The target was a nucleotide pyrophosphohydrolase from Bacillota, possibly a single domain of the full protein. The site lay almost entirely on helices and presented a mixture of hydrophobic, polar and charged side chains.

Target sequence: MDIKELLIMQKSFDRYLAAKQIGQSDNEKLDEWNRSVLDKKLLALSVEVGELANATRCFKYWSTKEDEGKERILDEFADVLHFLLSVANSLQFTSEDIEHAYIRKHSENYRRQAEGY

Starting antibody Fv: VH: QVQLVESGGGVVRPGRSLRLSCAASGFTFSDFLMNWVRQAPGKGLEWVAYILHGSSLIYYRDSVKGRFTISRDDSKNTLYLQMNSLRTEDTAVYYCARLPDYLFVFVNEEYSEAVWGLGTTVTVSS VL: DIVMTQSPLSLSVTPGEPASISCRSSQSLVSKWGPPVVDWYLQKPGHSPQLLIYGVDFRASGVPDRFSGSGSGTEYTLKISRVEAEDVGVYYCMQKTGLTYTFGQGTKLEIK

Predicted starting complex, target first:
Amino acid sequence: MDIKELLIMQKSFDRYLAAKQIGQSDNEKLDEWNRSVLDKKLLALSVEVGELANATRCFKYWSTKEDEGKERILDEFADVLHFLLSVANSLQFTSEDIEHAYIRKHSENYRRQAEGY
Amino acid sequence: QVQLVESGGGVVRPGRSLRLSCAASGFTFSDFLMNWVRQAPGKGLEWVAYILHGSSLIYYRDSVKGRFTISRDDSKNTLYLQMNSLRTEDTAVYYCARLPDYLFVFVNEEYSEAVWGLGTTVTVSS
Amino acid sequence: DIVMTQSPLSLSVTPGEPASISCRSSQSLVSKWGPPVVDWYLQKPGHSPQLLIYGVDFRASGVPDRFSGSGSGTEYTLKISRVEAEDVGVYYCMQKTGLTYTFGQGTKLEIK
């Protein structure tokens, strides 16, 4: 399963949530509603990043129960990923946009390290 | 035409095995989550198992877990149910079903449709 | 597994009159992950089931608008505003919110 499929699955789920809020509508109206709540999605993303950070502290205290610690941290990581993909869809990013931006940023970071930034 | 055709049912004694098959046609089988649902004589519907596209996730009802194995062969457009250690309470008509898939339900109309086979009968008796 | 309990189990309705069937879940189907997922199916005598409602309140293609679904939490309802002779059969709710799916036990609808 690649990022393209994850974006497709997330868009379908976000449309389902939109239909619950504004009623059964065509996909364009559902996507418009999702774009209109981008601020709420960014807040939810920020909250989930905090939950992930908390889980890693809990994971350190759990070092003797590794399987249960890993499962919880992975659940929180999945929450972060879910909202990040939702934000990406609301910003109308394609999988190609994300890949190209990542590669460009990755190259920039190597250049900055080589130049002493 | 979208169609699901089950086969492999029969009469067996308790403790034996059967393998059910479901031949799919008229749609891109590999794209869809597929279900087995059963119905005992005179009883209600009972969900048995599902398998996601790409066989990435599989879930069973508790009463068949460890005895039944759902699988798919996307190159043959075929869904399978391997039923081992059969019990009399497994006696039912077994349906193959493509049901609404909430991971993809708003991608296109196929993901919000239901397609059922006619079923194949499994009888487990001593 | 999440248990779905239907009521009534049997219902006799005069043509043109409304009908209402409920399902109660053993736990809330509303979660942090999203809204509840409940389908409604009709099985006519001698036939495979057919989809009426998906996702609590979305009508399937070709289903008359006299059928409607609603609910939240642990309570879900199918309503038929005016029952017709072709509506005879057994109605099932199905929860798909959990990792495993479960049907209700069924409600038999008959014409009086």
């Amino acid at each position: 399963m690649d990022i393209k499929e994850l974006l497709i699955m997330q868009k379908s789920f976000d449309r389902y949530l939109a239909a619950k809020q504004i009623g059964q509508s065509d996909n364009e109206k559902l996507d418009e509603w999702n774009r209109s709540v981008l601020d709420k999605k960014l807040l939810a993303l920020s909250v989930e990043v905090g939950e992930l950070a908390n889980a890693t502290r809990c994971f350190k205290y759990w070092s003797t129960k590794e399987d249960e610690g890993k499962e919880r941290i992975l659940d929180e990581f999945a929450d972060v990923l879910h909202f990040l993909l939702s934000v990406a869809n609301s910003l109308q990013f394609t999988s190609e946009d994300i890949e190209h931006a990542y590669i460009r940023k990755h190259s920039e970071n190597y250049r900055r390290q080589a130049e002493g930034y | 035409q979208v169609q699901l055709v089950e086969s492999g049912g029969g009469v067996v004694r308790p403790g034996r095995s059967l393998r059910l098959s479901c031949a799919a046609s008229g749609f891109t089988f590999s794209d869809f989550l597929m279900n087995w649902v059963r119905q005992a004589p005179g009883k209600g519907l009972e969900w048995v198992a599902y398998i996601l596209h790409g066989s990435s996730l599989i879930y069973y009802r508790d009463s068949v877990k460890g005895r039944f194995t759902i699988s798919r062969d996307d190159s043959k457009n075929t869904l399978y149910l391997q039923m081992n250690s059969l019990r009399t309470e497994d006696t039912a008509v077994y349906y193959c079903a493509r049901l609404p898939d909430y991971l993809f339900v708003f991608v296109n109309e196929e993901y919000s449709e239901a397609v059922w086979g006619l079923g194949t009968t499994v009888t487990v008796s001593s | 597994d999440i248990v779905m309990t239907q009521s009534p189990l049997s219902l006799s309705v005069t043509p043109g009159e409304p009908a209402s069937i409920s399902c109660r879940s053993s736990q809330s189907l509303v979660s942090k992950w999203g809204p509840p997922v409940v389908d409604w199916y009709l099985q006519k005598p001698g036939h495979s089931p057919q989809l009426l409602i998906y996702g609590v309140d979305f009508r399937a293609s070709g289903v008359p608008d006299r059928f409607s679904g609603s609910g939240s939490g642990t309570e879900y309802t199918l309503k038929i505003s005016r029952v017709e002779a072709e509506d005879v059969g057994v109605y099932y709710c199905m929860q798909k919110t959990g990792l495993t799916y479960t049907f209700g036990q069924g409600t038999k609808l008959e014409i009086k």

All structures and effects on binding described here were computed, not measured. Binder residues are labelled VH or VL and numbered sequentially along each chain, without an antibody numbering scheme. Each variant was compared with the reference, meaning the best design up to that point.

VH Val107, in CDR-H3, was changed to Ile. The valine had grazed target Ile8, Ser12 and Arg15. The Ile form was predicted to grip the target more tightly and became the reference. Isoleucine packed against target Ile8, Lys11 and Ser12, suggesting that its extra carbon reached the helix better. The gain came despite the loss of two polar links, VH Phe106 to target Asn27 and VL Lys32 to target Asp79.

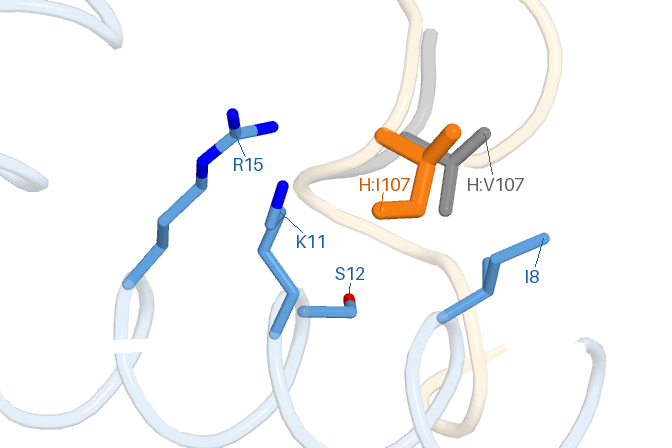
VH Val107 to Ile, with the old side chain gray, the new one orange, and target Ile8, Lys11, Ser12 and Arg15 blue. Throughout, dashed lines are the polar contacts of just the one model drawn; the text counts only contacts that most of the models share.

VH Phe104 to Trp enlarged a CDR-H3 ring that lay against target Glu5, Ile8 and Met9. Relative to the reference, predicted binding was far worse. The variant could not be placed reliably, so its contacts were unknown; the indole may have been too bulky.

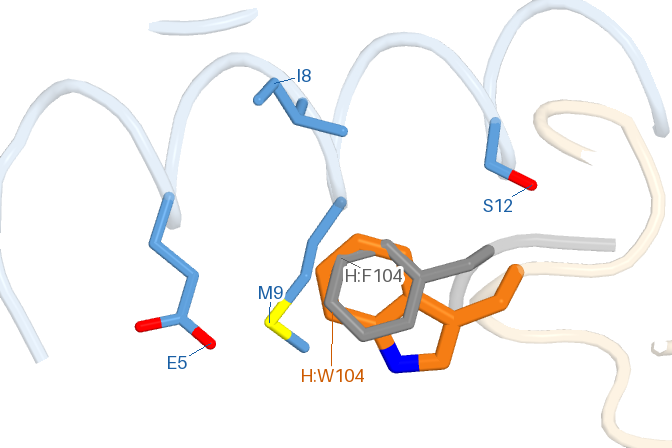
VH Phe104 to Trp, with target Glu5, Ile8, Met9 and Ser12.

VH Val105 to Leu altered a CDR-H3 residue whose backbone hydrogen-bonded to target Ser12. In the model, the substitution looked neutral, and valine was retained. Leucine kept the bond and reached target Tyr16, but neighbouring residues both gained and lost contacts, perhaps cancelling any benefit.

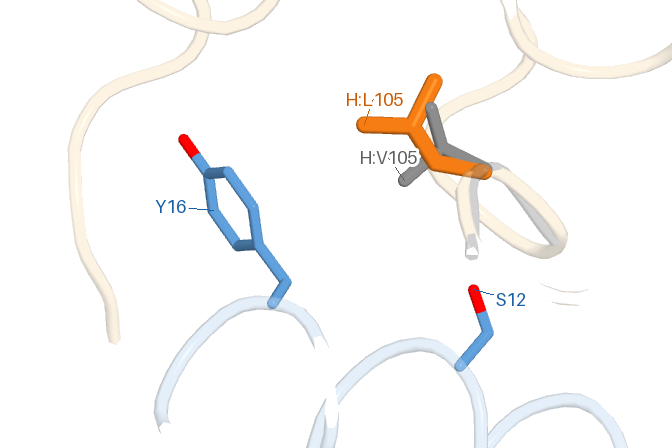
VH Val105 to Leu, with target Ser12 and Tyr16.

VL Arg59, a CDR-L2 residue without persistent target contact, was changed to Asn. This form was predicted to hold the target about as tightly and was not adopted. Asparagine also stayed clear of the target, which probably explained the indifference.

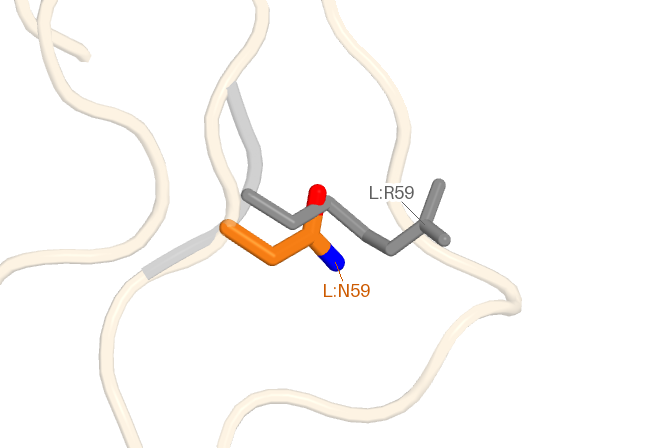
VL Arg59 to Asn, with no target residue near enough to draw.

VL Trp33 to Phe reduced a CDR-L1 ring that rested on target Glu48, Asp79 and Phe83. Against the reference, computed binding was worse. Phenylalanine kept the latter two contacts but lost Glu48, suggesting that the broader indole spanned this patch better.

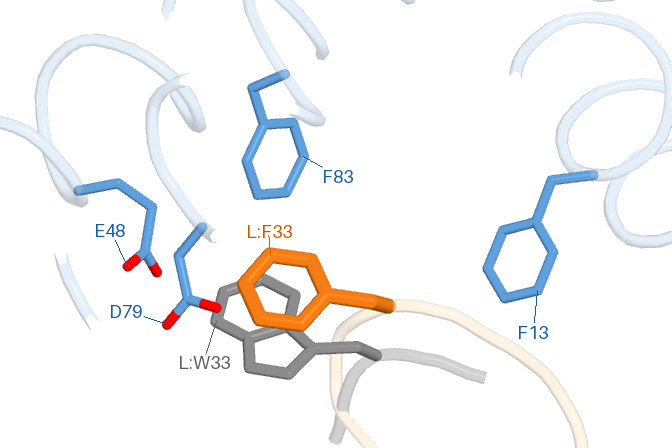
VL Trp33 to Phe, with target Phe13, Glu48, Asp79 and Phe83.

VH Leu103, which touched target Met9 from CDR-H3, was changed to Asn. The variant looked like an improvement in the prediction and became the reference, now carrying VH Ile107 and Asn103. Asparagine touched the same methionine, so the contacts did not explain the gain.

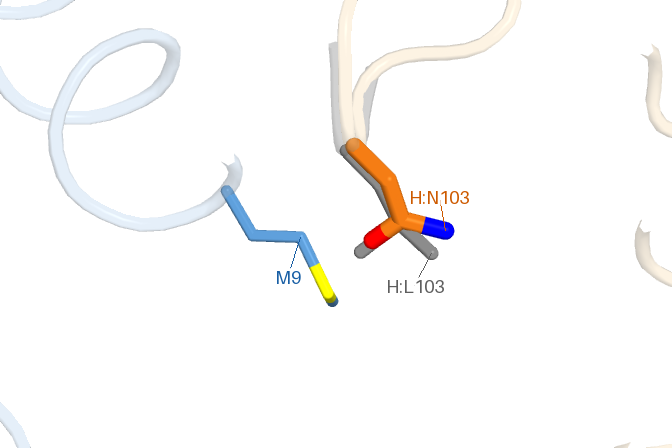
VH Leu103 to Asn, with target Met9.

VL Phe58 to Leu replaced a CDR-L2 ring lying across target Tyr16, Ala19 and Gln24. The Leu form was predicted to grip far less tightly. Leucine made no lasting contact, and the backbone hydrogen bond from VL Pro36 to target Tyr16 disappeared amid other shifts. A broad, flat side chain was probably needed to cover this surface.

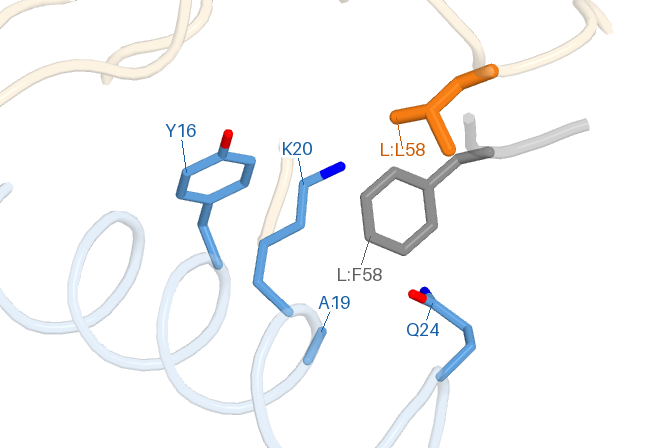
VL Phe58 to Leu, with target Tyr16, Ala19, Lys20 and Gln24.

VL Gly55 to Asp added a side chain where the CDR-L2 backbone hydrogen-bonded to target Tyr16 and Lys20. Modelled binding was worse than that of the reference. Both bonds were lost and aspartate found no stable partner, suggesting that glycine allowed a close backbone approach.

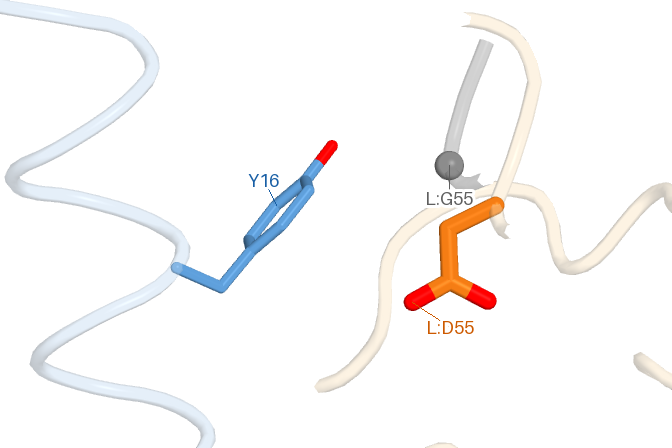
VL Gly55 to Asp, with target Tyr16.

VH Asn103, in contact with target Met9, was changed to Ser. Computationally, this looked like a step backward. Serine still touched Met9, as leucine and asparagine had, leaving the preference for asparagine unexplained. Polarity alone did not appear sufficient.

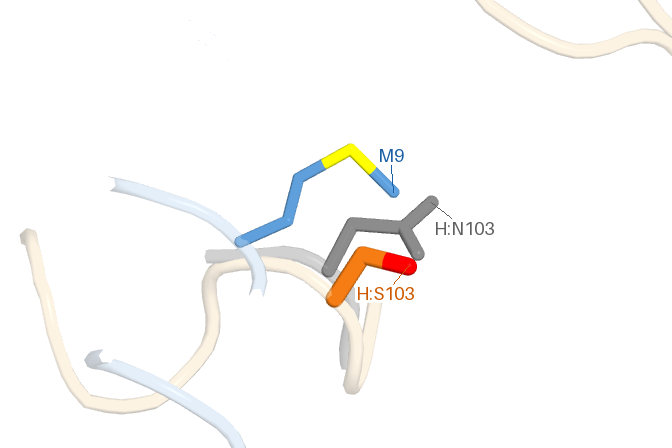
VH Asn103 to Ser, with target Met9.

VL Val37 to Phe enlarged a CDR-L1 side chain that leaned on target Tyr16. The Phe form was expected to bind about as tightly, and valine stayed. The ring met the same tyrosine and nothing else, so the extra bulk apparently added little.

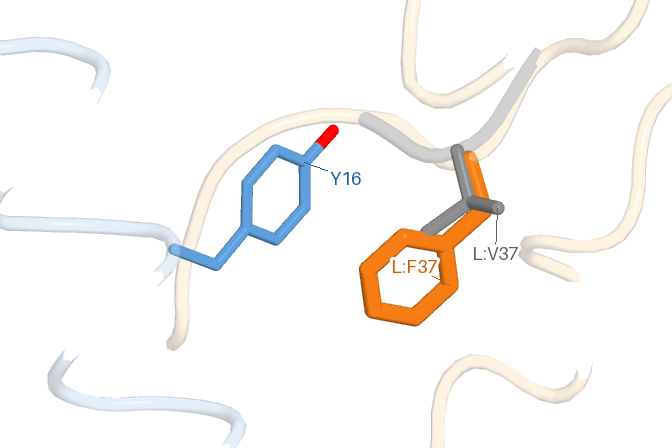
VL Val37 to Phe, with target Tyr16.

VH His53, in CDR-H2, was changed to Leu. The histidine had both packed against and hydrogen-bonded to target Glu5. Compared with the reference, predicted binding was worse. Leucine only brushed the glutamate, and VH Phe104 lost its own contact with it. The likely cause was that a hydrocarbon side chain could offer the carboxylate no hydrogen bond.

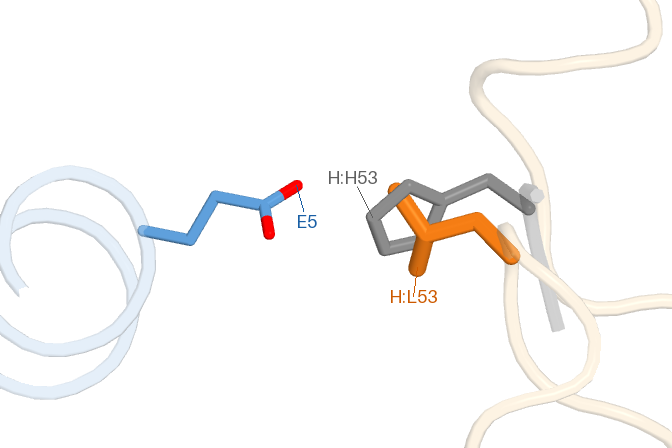
VH His53 to Leu, with target Glu5.

VH Tyr102 to Phe removed the hydroxyl from a CDR-H3 ring set against target Tyr16. The variant looked equivalent in the model and was not carried forward. The ring contact survived while several others rearranged, suggesting that the hydroxyl was dispensable.

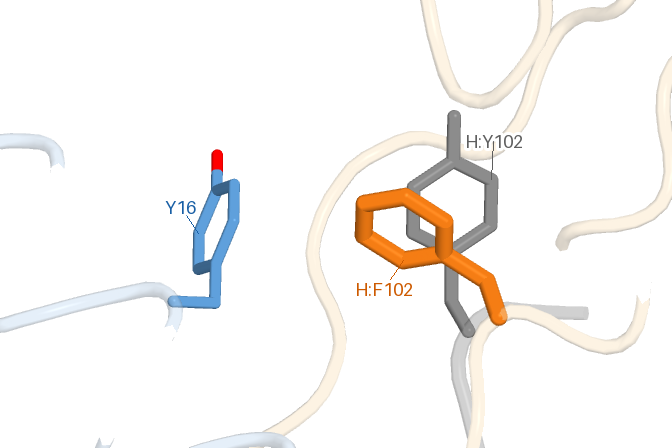
VH Tyr102 to Phe, with target Tyr16.

VL Asp57 to Glu lengthened a CDR-L2 residue that formed a salt bridge with target Lys20 and a backbone hydrogen bond with target Gln24. The Glu form was predicted to hold the target less tightly. The salt bridge remained, but the Gln24 bond was lost, as were backbone bonds from VL Gly55 and Pro36. Accommodating the longer side chain may have displaced the surrounding loops.

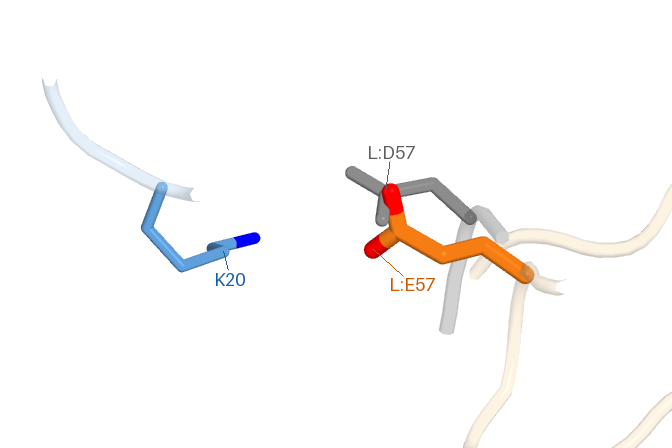
VL Asp57 to Glu, with target Lys20.

VH Ile107, packed against target Ile8, Lys11 and Ser12, was changed to Glu. Set against the reference, computed binding was far worse. Glutamate retained only Ile8 and formed no salt bridge with nearby target Lys11 or Arg15. Together with the valine result, this suggested that the position rewarded hydrophobic coverage over complementary charge.

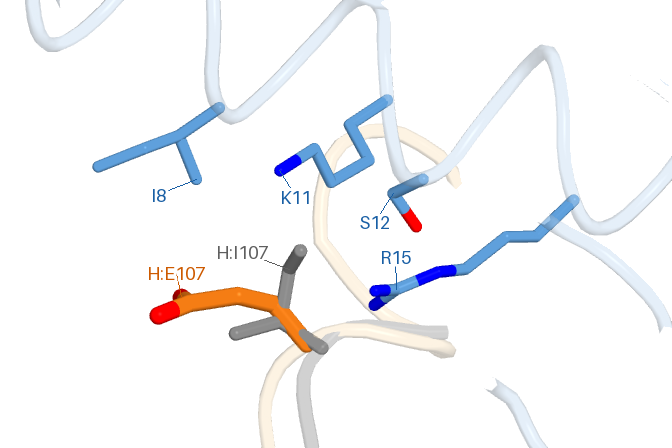
VH Ile107 to Glu, with target Ile8, Lys11, Ser12 and Arg15.

VL Phe58 to His exchanged the ring that covered target Tyr16, Ala19 and Gln24. In the prediction, this looked like a large step backward. Histidine, like leucine, maintained no contact with the target. Neither a small polar ring nor an aliphatic group seemed able to stand in for the phenyl ring.

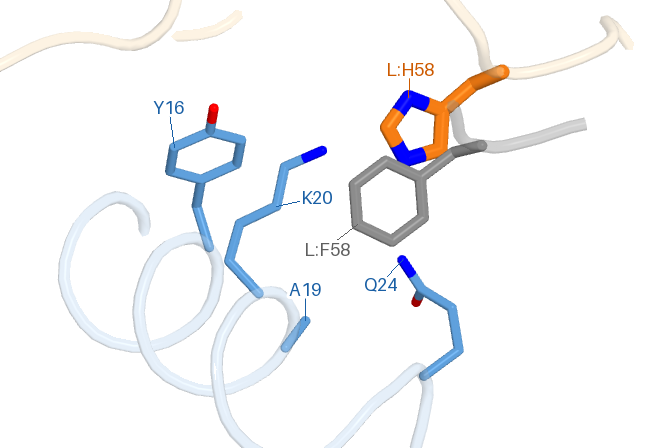
VL Phe58 to His, with target Tyr16, Ala19, Lys20 and Gln24.

VL Pro35, which touched target Tyr16, Leu17 and Lys20 from CDR-L1, was changed to Ala. The Ala form was predicted to grip more tightly and became the reference. Alanine touched only Tyr16, but VL Trp33 traded its contact with target Asp79 for packing and a hydrogen bond with target Glu48. VH Phe106 regained its backbone bond to target Asn27, while VH Ile107 lost target Lys11. Removing the proline constraint may have let the loop settle more favorably.

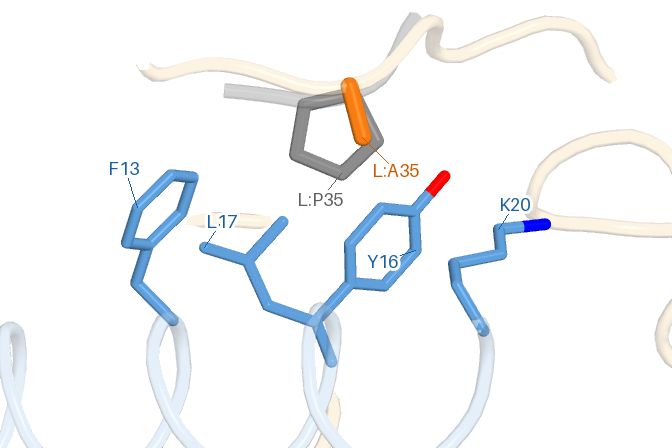
VL Pro35 to Ala, with target Phe13, Tyr16, Leu17 and Lys20.

VL Val37 to Phe was tested again, now alongside VL Ala35, where the valine lightly touched target Tyr16. Relative to this reference, modelled binding was worse. The ring packed against target Phe13 and Tyr16, and some contacts appeared elsewhere, but VH Tyr102 lost target Tyr16 and VH Phe106 lost target Ala19 and Asn27. Bulk that was tolerated alongside proline apparently disturbed CDR-H3 in this background.

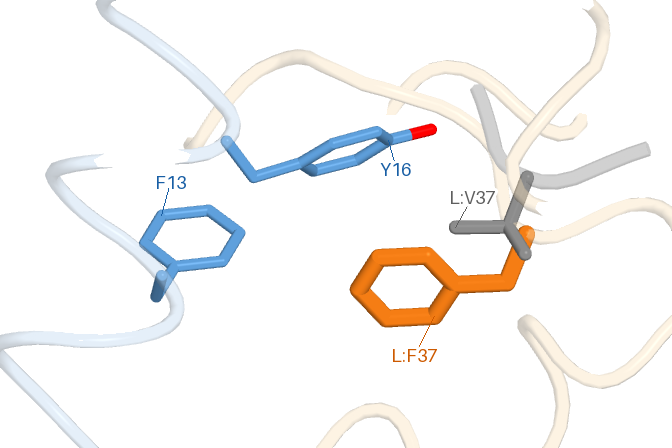
VL Val37 to Phe, with target Phe13 and Tyr16.

The best design overall combined VH Val107 to Ile, VH Leu103 to Asn and VL Pro35 to Ala. It was predicted to bind far better than the starting Fv, and its interface was modelled with confidence.

Final sequence: VH: QVQLVESGGGVVRPGRSLRLSCAASGFTFSDFLMNWVRQAPGKGLEWVAYILHGSSLIYYRDSVKGRFTISRDDSKNTLYLQMNSLRTEDTAVYYCARLPDYNFVFINEEYSEAVWGLGTTVTVSS VL: DIVMTQSPLSLSVTPGEPASISCRSSQSLVSKWGAPVVDWYLQKPGHSPQLLIYGVDFRASGVPDRFSGSGSGTEYTLKISRVEAEDVGVYYCMQKTGLTYTFGQGTKLEIK

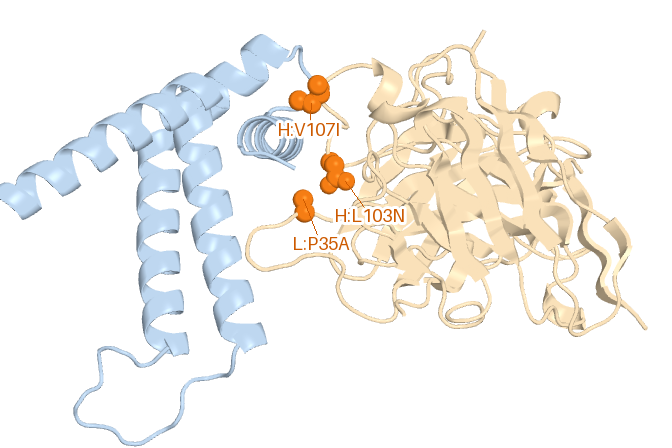
The final complex, with the target pale blue, the binder pale orange and the substituted side chains as orange spheres.

Taken together, the predictions favored hydrophobic CDR-H3 side chains fitted to the target helix: VH Phe104 against target Glu5, Ile8 and Met9, and VH Ile107 against target Ile8 and Ser12. Asparagine was preferred at VH 103, Tyr or Phe served at VH 102, and VH His53 supplied a hydrogen bond to target Glu5. VH Phe106 lay against target Arg15, Tyr16, Ala19 and Leu30, but was never varied. In VL, the predictions favored large aromatics at Trp33 and Phe58, glycine at 55, the short acid Asp57 opposite target Lys20, and alanine over proline at 35.

The predictions disfavored a larger ring at VH 104, an acid at VH 107, serine at VH 103 and leucine at VH 53. They also argued against smaller side chains at VL 33 and 58, aspartate at VL 55, a longer acid at VL 57, and phenylalanine at VL 37 once VL Ala35 was present.